# Fitting an antibody Fv to acyl carrier protein

The binder covers a mostly helical face of bacterial acyl carrier protein, where a hydrophobic patch of leucine, valine and methionine lies among aspartates and glutamates. All structures and binding effects here are computed, and none is measured.

Target sequence: MSDTAEKVKKIVVEHLGVEESKVTPEASFIDDLGADSLDTVELVMAFEEAFGVEIPDDAAEKITTVKDAIDYIEAQKAA

Starting Fv: VH: QVQLQESGPGLVKPSQTLSLTCSFSGFPLNRPLVILGWIRQPSGKGLEWLAYISFDDSKRYNPSLKSRLTISKDTSKNQVSLKITSVTAADTAVYFCARRGIRDQSYWGQGTLVTVSS VL: DIQMTQSTSSLSASVGDRVTITCRASQRILSIFAWYQQKPGKAVKLLIYYASKLNSGVPSRFSGSGSGTDYTLTISSLQQEDFATYFCQQRVTFLSTFGQGTKLEIK

This is the structural model for those sequences.
């Protein structure tokens, strides 16, 4: 598991109060992890803070799964 | 063009319920990250957020006021409403409706003054 | 809660002046920070987001800077239409907080 993936997983577990084993790359924040839409906004804000990246509203709309978050953040680091 | 307009009673007596409505246009209510909320400003004082609601009906309330606040939406009318129960003179303020996002929270109505007086 | 403090509640200046308005956070924030302009009877306008990025349609005389706990809004050459109240806001948390405002008045 990459450093990015591990850190994203930790943030999701802490923010949503879910079991770590449920936080798979395929998991949808809303459908699988019990988030509401405001939880997803709060998660995106936490990712910006933790990784020092900007997540514009257009990009944030596309972040619906754990993998989506990891992929976006890694793309920002590679640029 | 995004537009938000507040409608309120102007004057409310103490202990009554204050009801506010925000009518909006220029954006779909059901788009992800469309978050509508209410902010107030007592005369000569700062801004105080009250409540937010999003497309899936999820809500957040200011903890200091939570027991008195109810936010709701009516997507068929493009409206968001706020009720504040048991009002006092401390609830006298200009009330703003706003659309909020992560980066872009710049869409505010012009505000509506509500005075709580006997 | 993250408290935002604008130590100056009122500031007098003349057209053409360079003006700075300051805001301090009670704890370190990651520049997820905004400035707003408020005029009586008008919709509040977003000026600066992410501490230093100019919102579309805002004149280039406005700029923002800062990091950590200390942030500033600068108007490089004050215009007549810039007399207003200016609020800072932290956006690190969803339940964001505002400064109490700085009223910019004509001298």

Numbering is sequential along each chain. Binder residues are marked heavy or light; unmarked residues belong to the target. Each mutant is made from, and compared with, the best design so far, called the template.

## The hydrophobic patch and its acidic border

Mutant 1 combines heavy S54Q and R60Y with light Y50V and R91V. Heavy Ser54 hydrogen-bonds to Ser37, heavy Arg60 pairs with Asp36, Asp39 and Glu42, light Tyr50 hydrogen-bonds to Glu48, and light Arg91 grazes Met45. Predicted affinity decreases sharply. No reliable pose emerges; losing the arginine's salt bridges is one plausible cause.

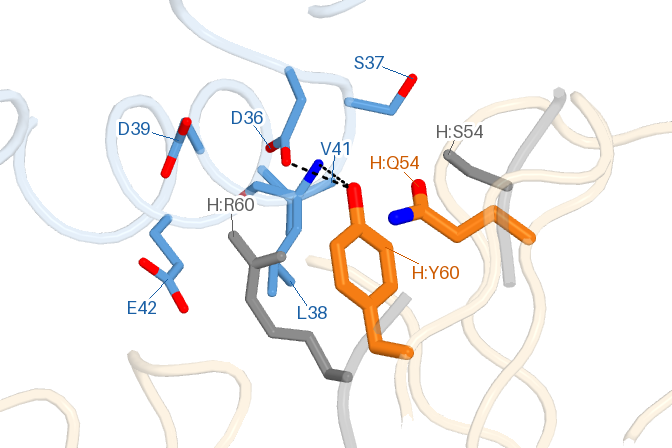
Heavy R60Y and S54Q near Asp36, Ser37 and Glu42, with old side chains gray, new ones orange and target residues blue. Dashes in these pictures mark polar contacts in a single prediction; the description keeps to bonds found in a majority of the models.

Mutant 2 carries heavy I102E and light F94Y. Heavy Ile102 rests against Val41 and Val44, while light Phe94 covers Leu38, Val41, Glu42 and Met45. The pair is predicted to impair binding. Glutamate touches only Asp57 and tyrosine makes no lasting contact, suggesting that this patch poorly accommodates added polarity.

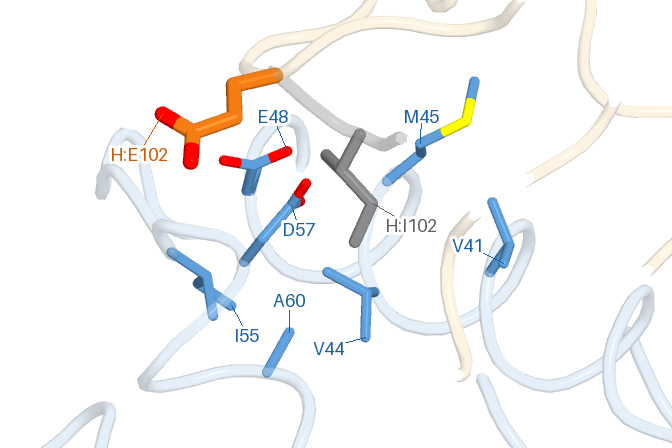
Heavy I102E near Val41, Val44 and Asp57.

Mutant 3 places heavy I102L over those valines, light L30N beside Glu49, and light S96T at a noncontacting position. The predicted effect is neutral. Leucine retains Val44 packing and a backbone hydrogen bond to Asp57, apparently standing in for isoleucine.

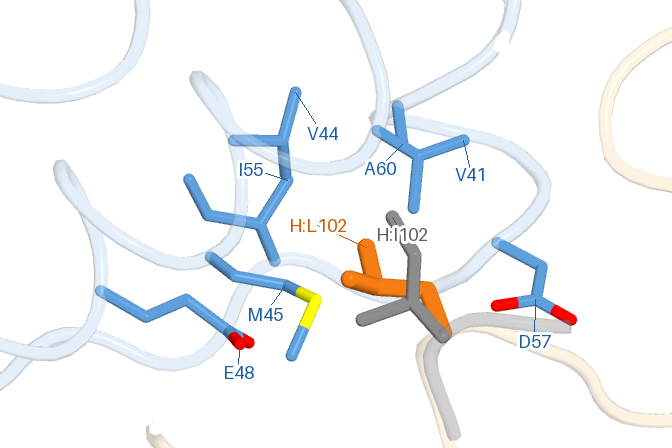
Heavy I102L near Val44, Met45 and Ala60.

Mutant 4 makes heavy R31K at a salt bridge to Glu61, heavy L33M beside Ala60 and Glu61, and light R91G and F94L near Met45. Together they are predicted to improve binding, and this becomes the template. Lysine preserves the bridge, while flexible methionine also reaches Val41, perhaps offsetting the smaller footprint of light Leu94. No edit can take sole credit.

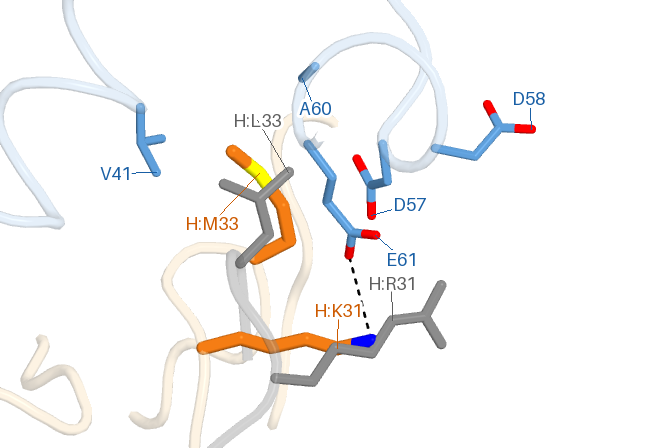
Heavy L33M and R31K near Val41, Ala60 and Glu61.

Mutant 5 combines heavy M33V, R60F, G101H and R103F. Respectively, the old residues reach Val41, bridge the Asp36 acidic cluster, graze Asp57 and pair with Glu48. The set is predicted to be strongly deleterious. Its pose is uncertain, but removing two arginines probably weakens attraction to this acidic face.

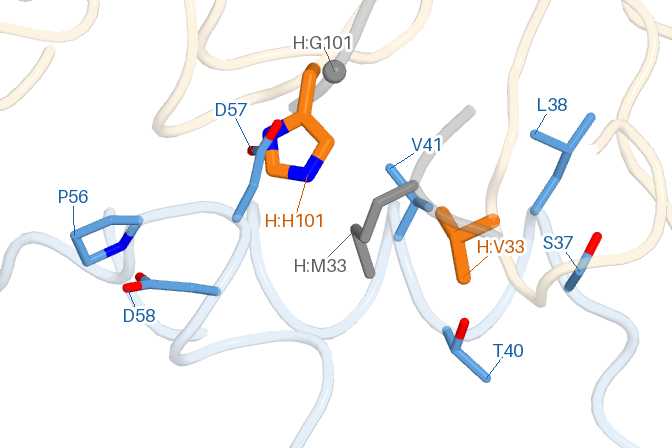
Heavy M33V and G101H, overlaid on the template's pose, near Val41 and Asp57.

Mutant 6 joins heavy L29F, at a noncontacting position, with heavy I35L over Leu38 and Val41 and heavy I102L over Val44 and Met45. Predicted affinity is essentially unchanged. Both leucines remain on the patch, which seems to tolerate such aliphatic exchanges.

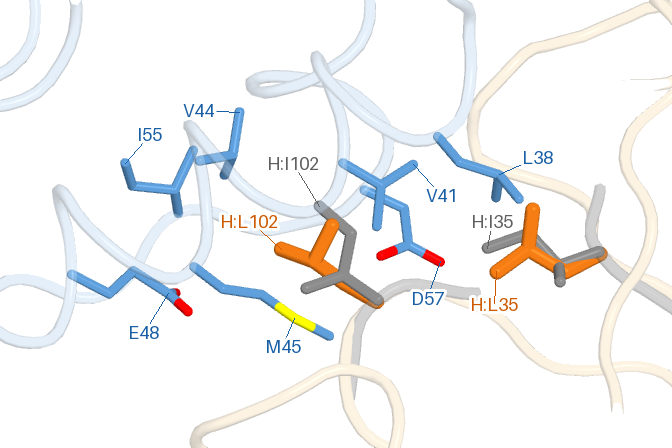
Heavy I102L and I35L near Leu38, Val41 and Val44.

## The flanks at Ser37 and Glu48

Mutant 7 carries heavy P32H and S58R with light Y50R. Heavy Pro32 touches Ser37, heavy Ser58 hydrogen-bonds to it between Asp36 and Leu38, and light Tyr50 engages Glu48 and Glu54. A large decrease in affinity is predicted. Histidine gains hydrogen bonds to Glu61, but neither arginine keeps its predecessor's hydrogen bond or forms a salt bridge. Positive charge alone appears insufficient.

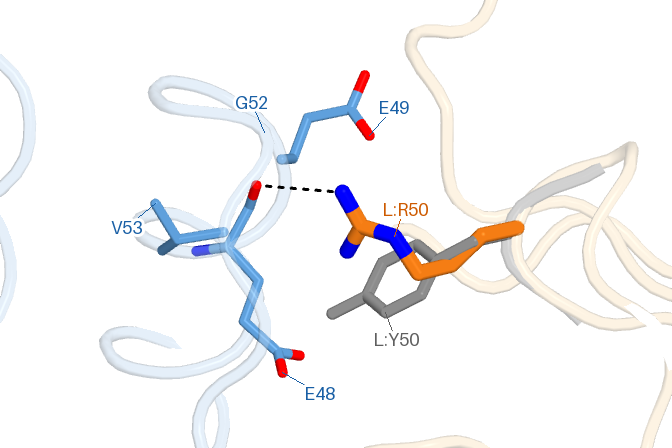
Light Y50R near Glu48, Gly52 and Val53, with the template overlaid on the mutant's pose.

Mutant 8 revisits two of those sites with heavy S58K and light Y50K, adding heavy K31Y at the Glu61 bridge and light L30S beside Glu49. These edits are predicted to impair binding severely. The pose is unreliable, though the same serine and tyrosine are again suspects.

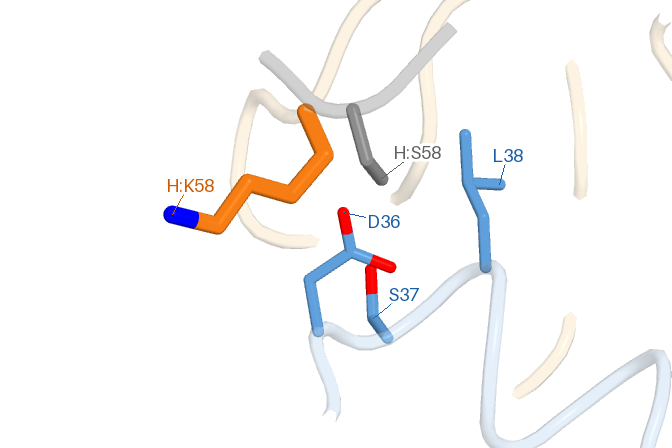
Heavy S58K near Asp36, Ser37 and Leu38.

Mutant 9 pairs heavy F55K, replacing a ring against Ser37, with heavy I102L over Val44 and Met45. Predicted affinity decreases. Leucine preserves its site's contacts, but lysine only brushes Ser37, and heavy Ser54 and heavy Ser58 lose their hydrogen bonds there. That disruption is the likelier cause.

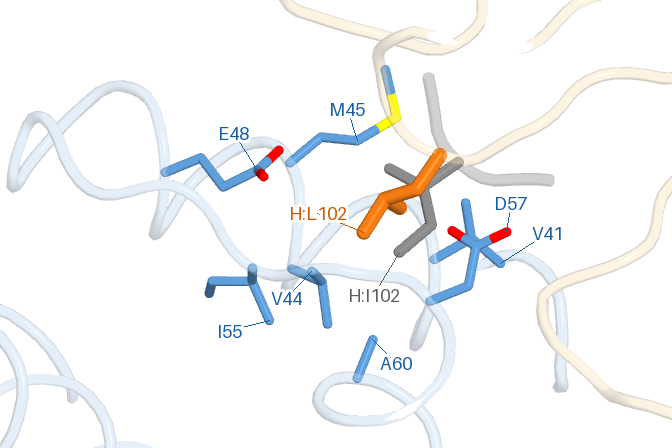
Heavy I102L near Val44, Met45 and Asp57.

Mutant 10 combines heavy R103V with light I32K. Heavy Arg103 touches Met45 and pairs with Glu48, which light Ile32 scarcely reaches. The combination is predicted to be beneficial and becomes the template. Lysine takes over the Glu48 bridge, while valine meets Pro56 and hydrogen-bonds through its backbone to Asp57. The edits may therefore complement each other.

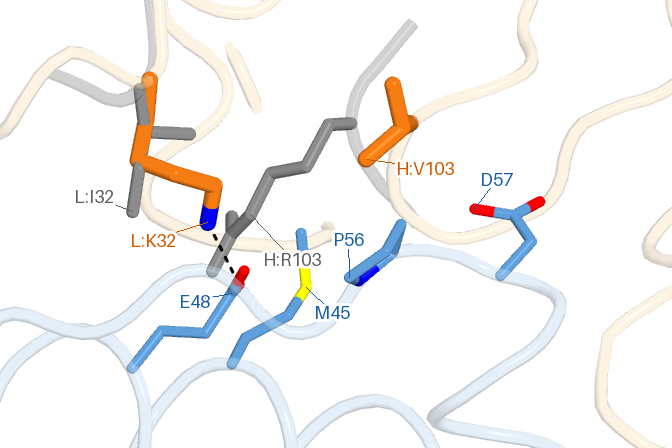
Heavy R103V and light I32K near Glu48, Pro56 and Asp57.

## The heavy loops between Ser37 and Glu61

Mutant 11 makes heavy P32I beside Ser37, heavy G101R at a faint Asp57 contact, and heavy I102L over Val44 and Met45. It is predicted to be deleterious. Arginine gains a salt bridge to Asp57 and isoleucine reaches Thr40, while heavy Lys31 loses its Glu61 bridge. These contacts do not clearly explain the result.

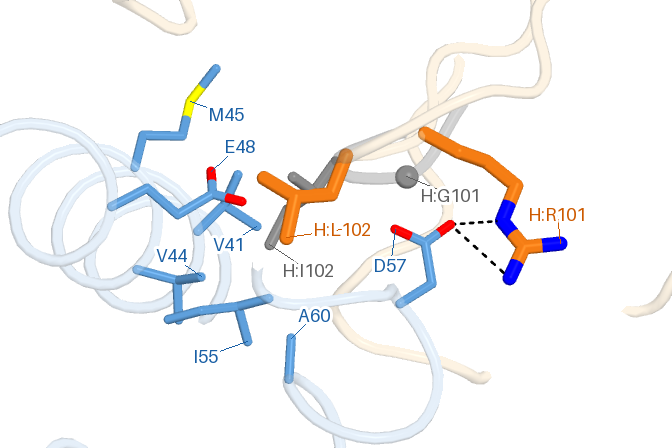
Heavy I102L and G101R near Val44 and Asp57.

Mutant 12 alters two Ser37 contacts with heavy P32D and S54K, alongside heavy I102L over Val44 and light S31G at a noncontacting position. Predicted affinity decreases steeply. Aspartate lies against Glu61, possibly repelling it, and lysine may crowd Ser37, Leu38 and Val41.

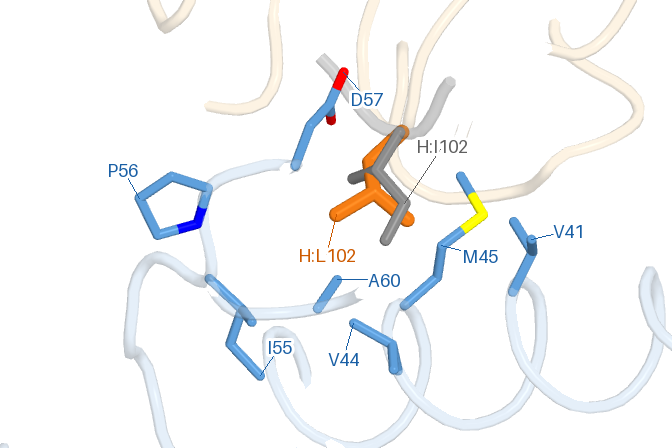
Heavy I102L near Val44, Met45 and Asp57.

Mutant 13 alters the same Ser37 contacts with heavy P32I and S54V, adding heavy Q105F at a noncontacting position. It is predicted to improve binding and becomes the template. The backbones of heavy Ile32 and heavy Met33 now hydrogen-bond to Glu61, although the heavy Lys31 bridge disappears. Valine gives up the Ser37 hydrogen bond but plausibly suits nonpolar Leu38. Phenylalanine stays off the target, yet could contribute indirectly.

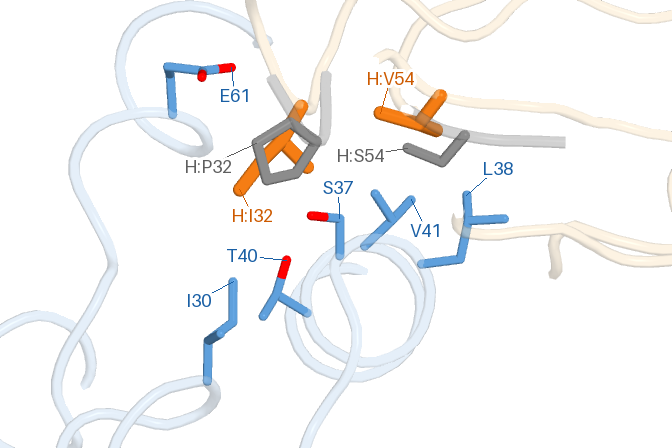
Heavy P32I and S54V near Ser37, Leu38 and Glu61.

## From Asp36 along the helix to Glu49

Mutant 14 combines heavy D56T and S58M, replacing hydrogen-bond partners of Ser37, with heavy I102Y against Val44, Asp57 and Ala60. The predicted effect is strongly deleterious. Without a dependable pose, excess bulk from methionine or tyrosine is only a possible explanation.

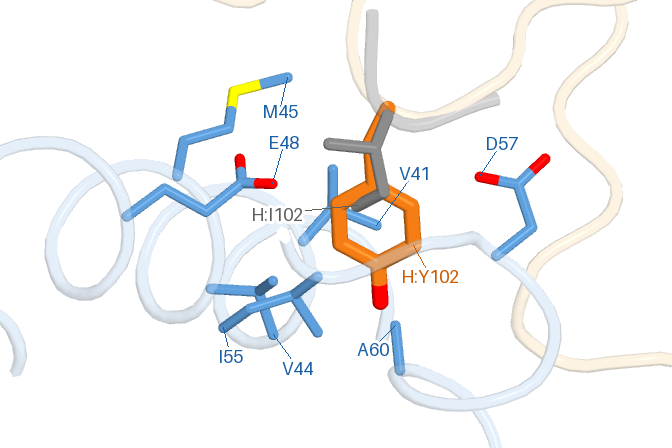
Heavy I102Y near Val44, Asp57 and Ala60.

Mutant 15 carries heavy S58R beside Asp36, light K32N and Y50F at contacts with Glu48, and light K53R at a salt bridge to Glu54. The set is predicted to impair binding greatly. The Glu54 bridge survives, but Glu48 loses both polar partners and heavy Arg60 releases Glu42. Either flank could be responsible.

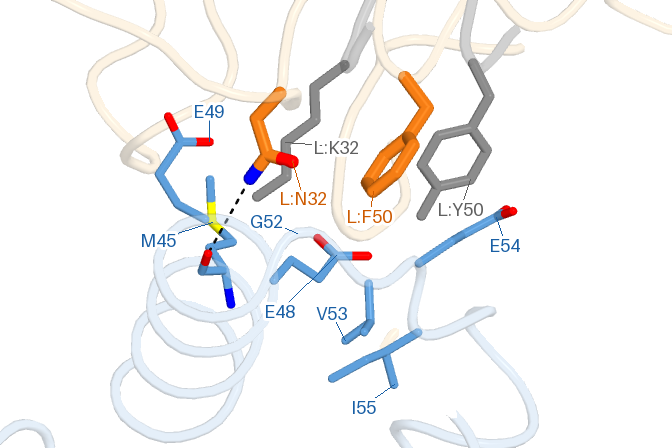
Light Y50F and K32N near Met45, Glu48 and Glu54.

Mutant 16 makes heavy S58A at the Ser37 backbone contact, heavy I102L over Val44, and light K32Y at the Glu48 bridge. Predicted affinity holds about level. Alanine still fits against Asp36 and Leu38, suggesting that smallness matters more here than the hydroxyl. Tyrosine's hydrogen bond to Glu48 may substitute for the bridge.

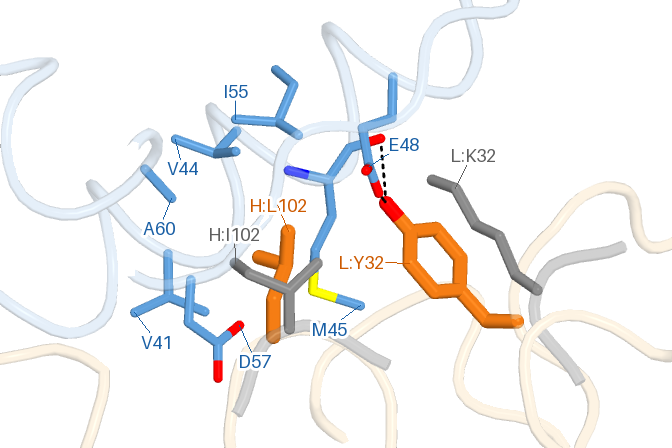
Heavy I102L and light K32Y near Val44, Met45 and Glu48.

Mutant 17 pairs heavy S58K, between Asp36 and Leu38, with light L30N against Glu49. A large decrease in predicted affinity follows. Lysine bridges to Asp36, but heavy Arg60 loses that partner and heavy Ile35 leaves Leu38. Because light L30N was tolerated in mutant 3, crowding by lysine is the likelier cause.

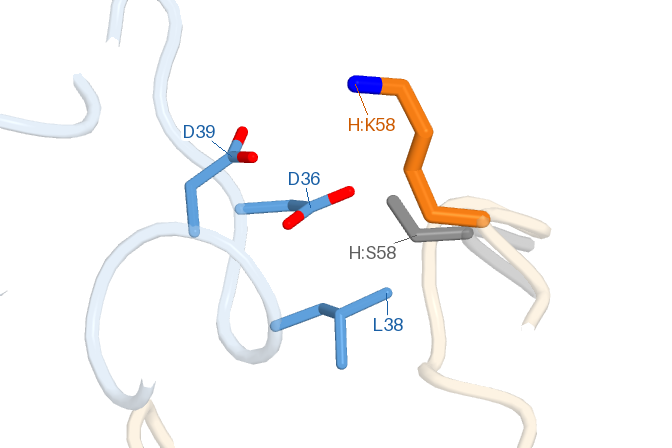
Heavy S58K near Asp36, Leu38 and Asp39, with the template overlaid on the mutant's pose.

Mutant 18 combines heavy I102L over Val44 and Ala60 with light V92L, where valine skims Met45 and Glu49. The pair is predicted to be neutral. Heavy Leu102 keeps Val44 and the Asp57 hydrogen bond, while light Leu92 remains peripheral, consistent with conservative exchanges.

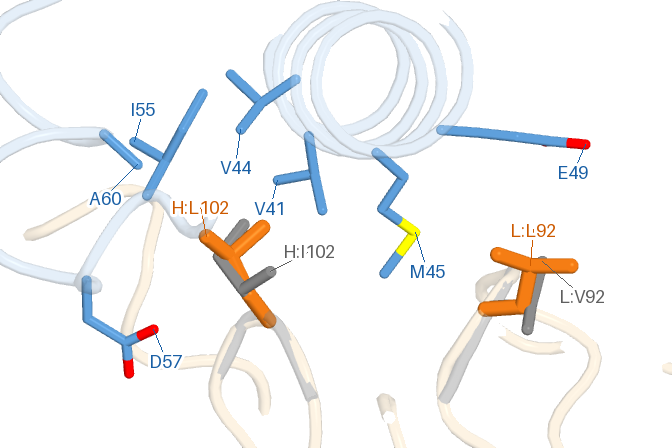
Heavy I102L and light V92L near Val44, Met45 and Glu49.

## The whole interface

Mutant 13 is the best design, with predicted binding much improved over the start and a confidently modelled interface. It carries heavy R31K, P32I, L33M, S54V, R103V and Q105F, and light I32K, R91G and F94L.

Final Fv: VH: QVQLQESGPGLVKPSQTLSLTCSFSGFPLNKIMVILGWIRQPSGKGLEWLAYIVFDDSKRYNPSLKSRLTISKDTSKNQVSLKITSVTAADTAVYFCARRGIVDFSYWGQGTLVTVSS VL: DIQMTQSTSSLSASVGDRVTITCRASQRILSKFAWYQQKPGKAVKLLIYYASKLNSGVPSRFSGSGSGTDYTLTISSLQQEDFATYFCQQGVTLLSTFGQGTKLEIK

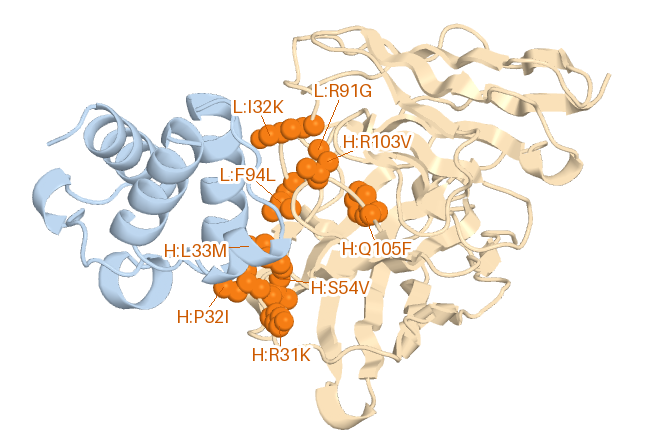
The final complex, with the target pale blue, the binder pale orange and side chains differing from the start as orange spheres.

The predictions favor moderately sized nonpolar side chains over Leu38, Val41, Val44 and Met45, supplied by heavy positions 33, 35, 54 and 102 and light position 94. Leucine appears tolerable at heavy 102, without evident gain. Around the patch, they favor well-placed polar partners: heavy Arg60 for Asp36, Asp39 and Glu42, heavy Asp56 for Ser37, light Lys32 and light Tyr50 for Glu48, and light Lys53 for Glu54. Backbone hydrogen bonds engage Asp57 and Glu61.

Because edits came in groups, these preferences are inferences. The most consistent is to keep heavy 58 small, since every long replacement accompanies a large predicted loss. The predictions also discourage replacing heavy Arg60 or light Tyr50, placing acids at heavy 32 or 102, and putting long polar side chains at heavy 54.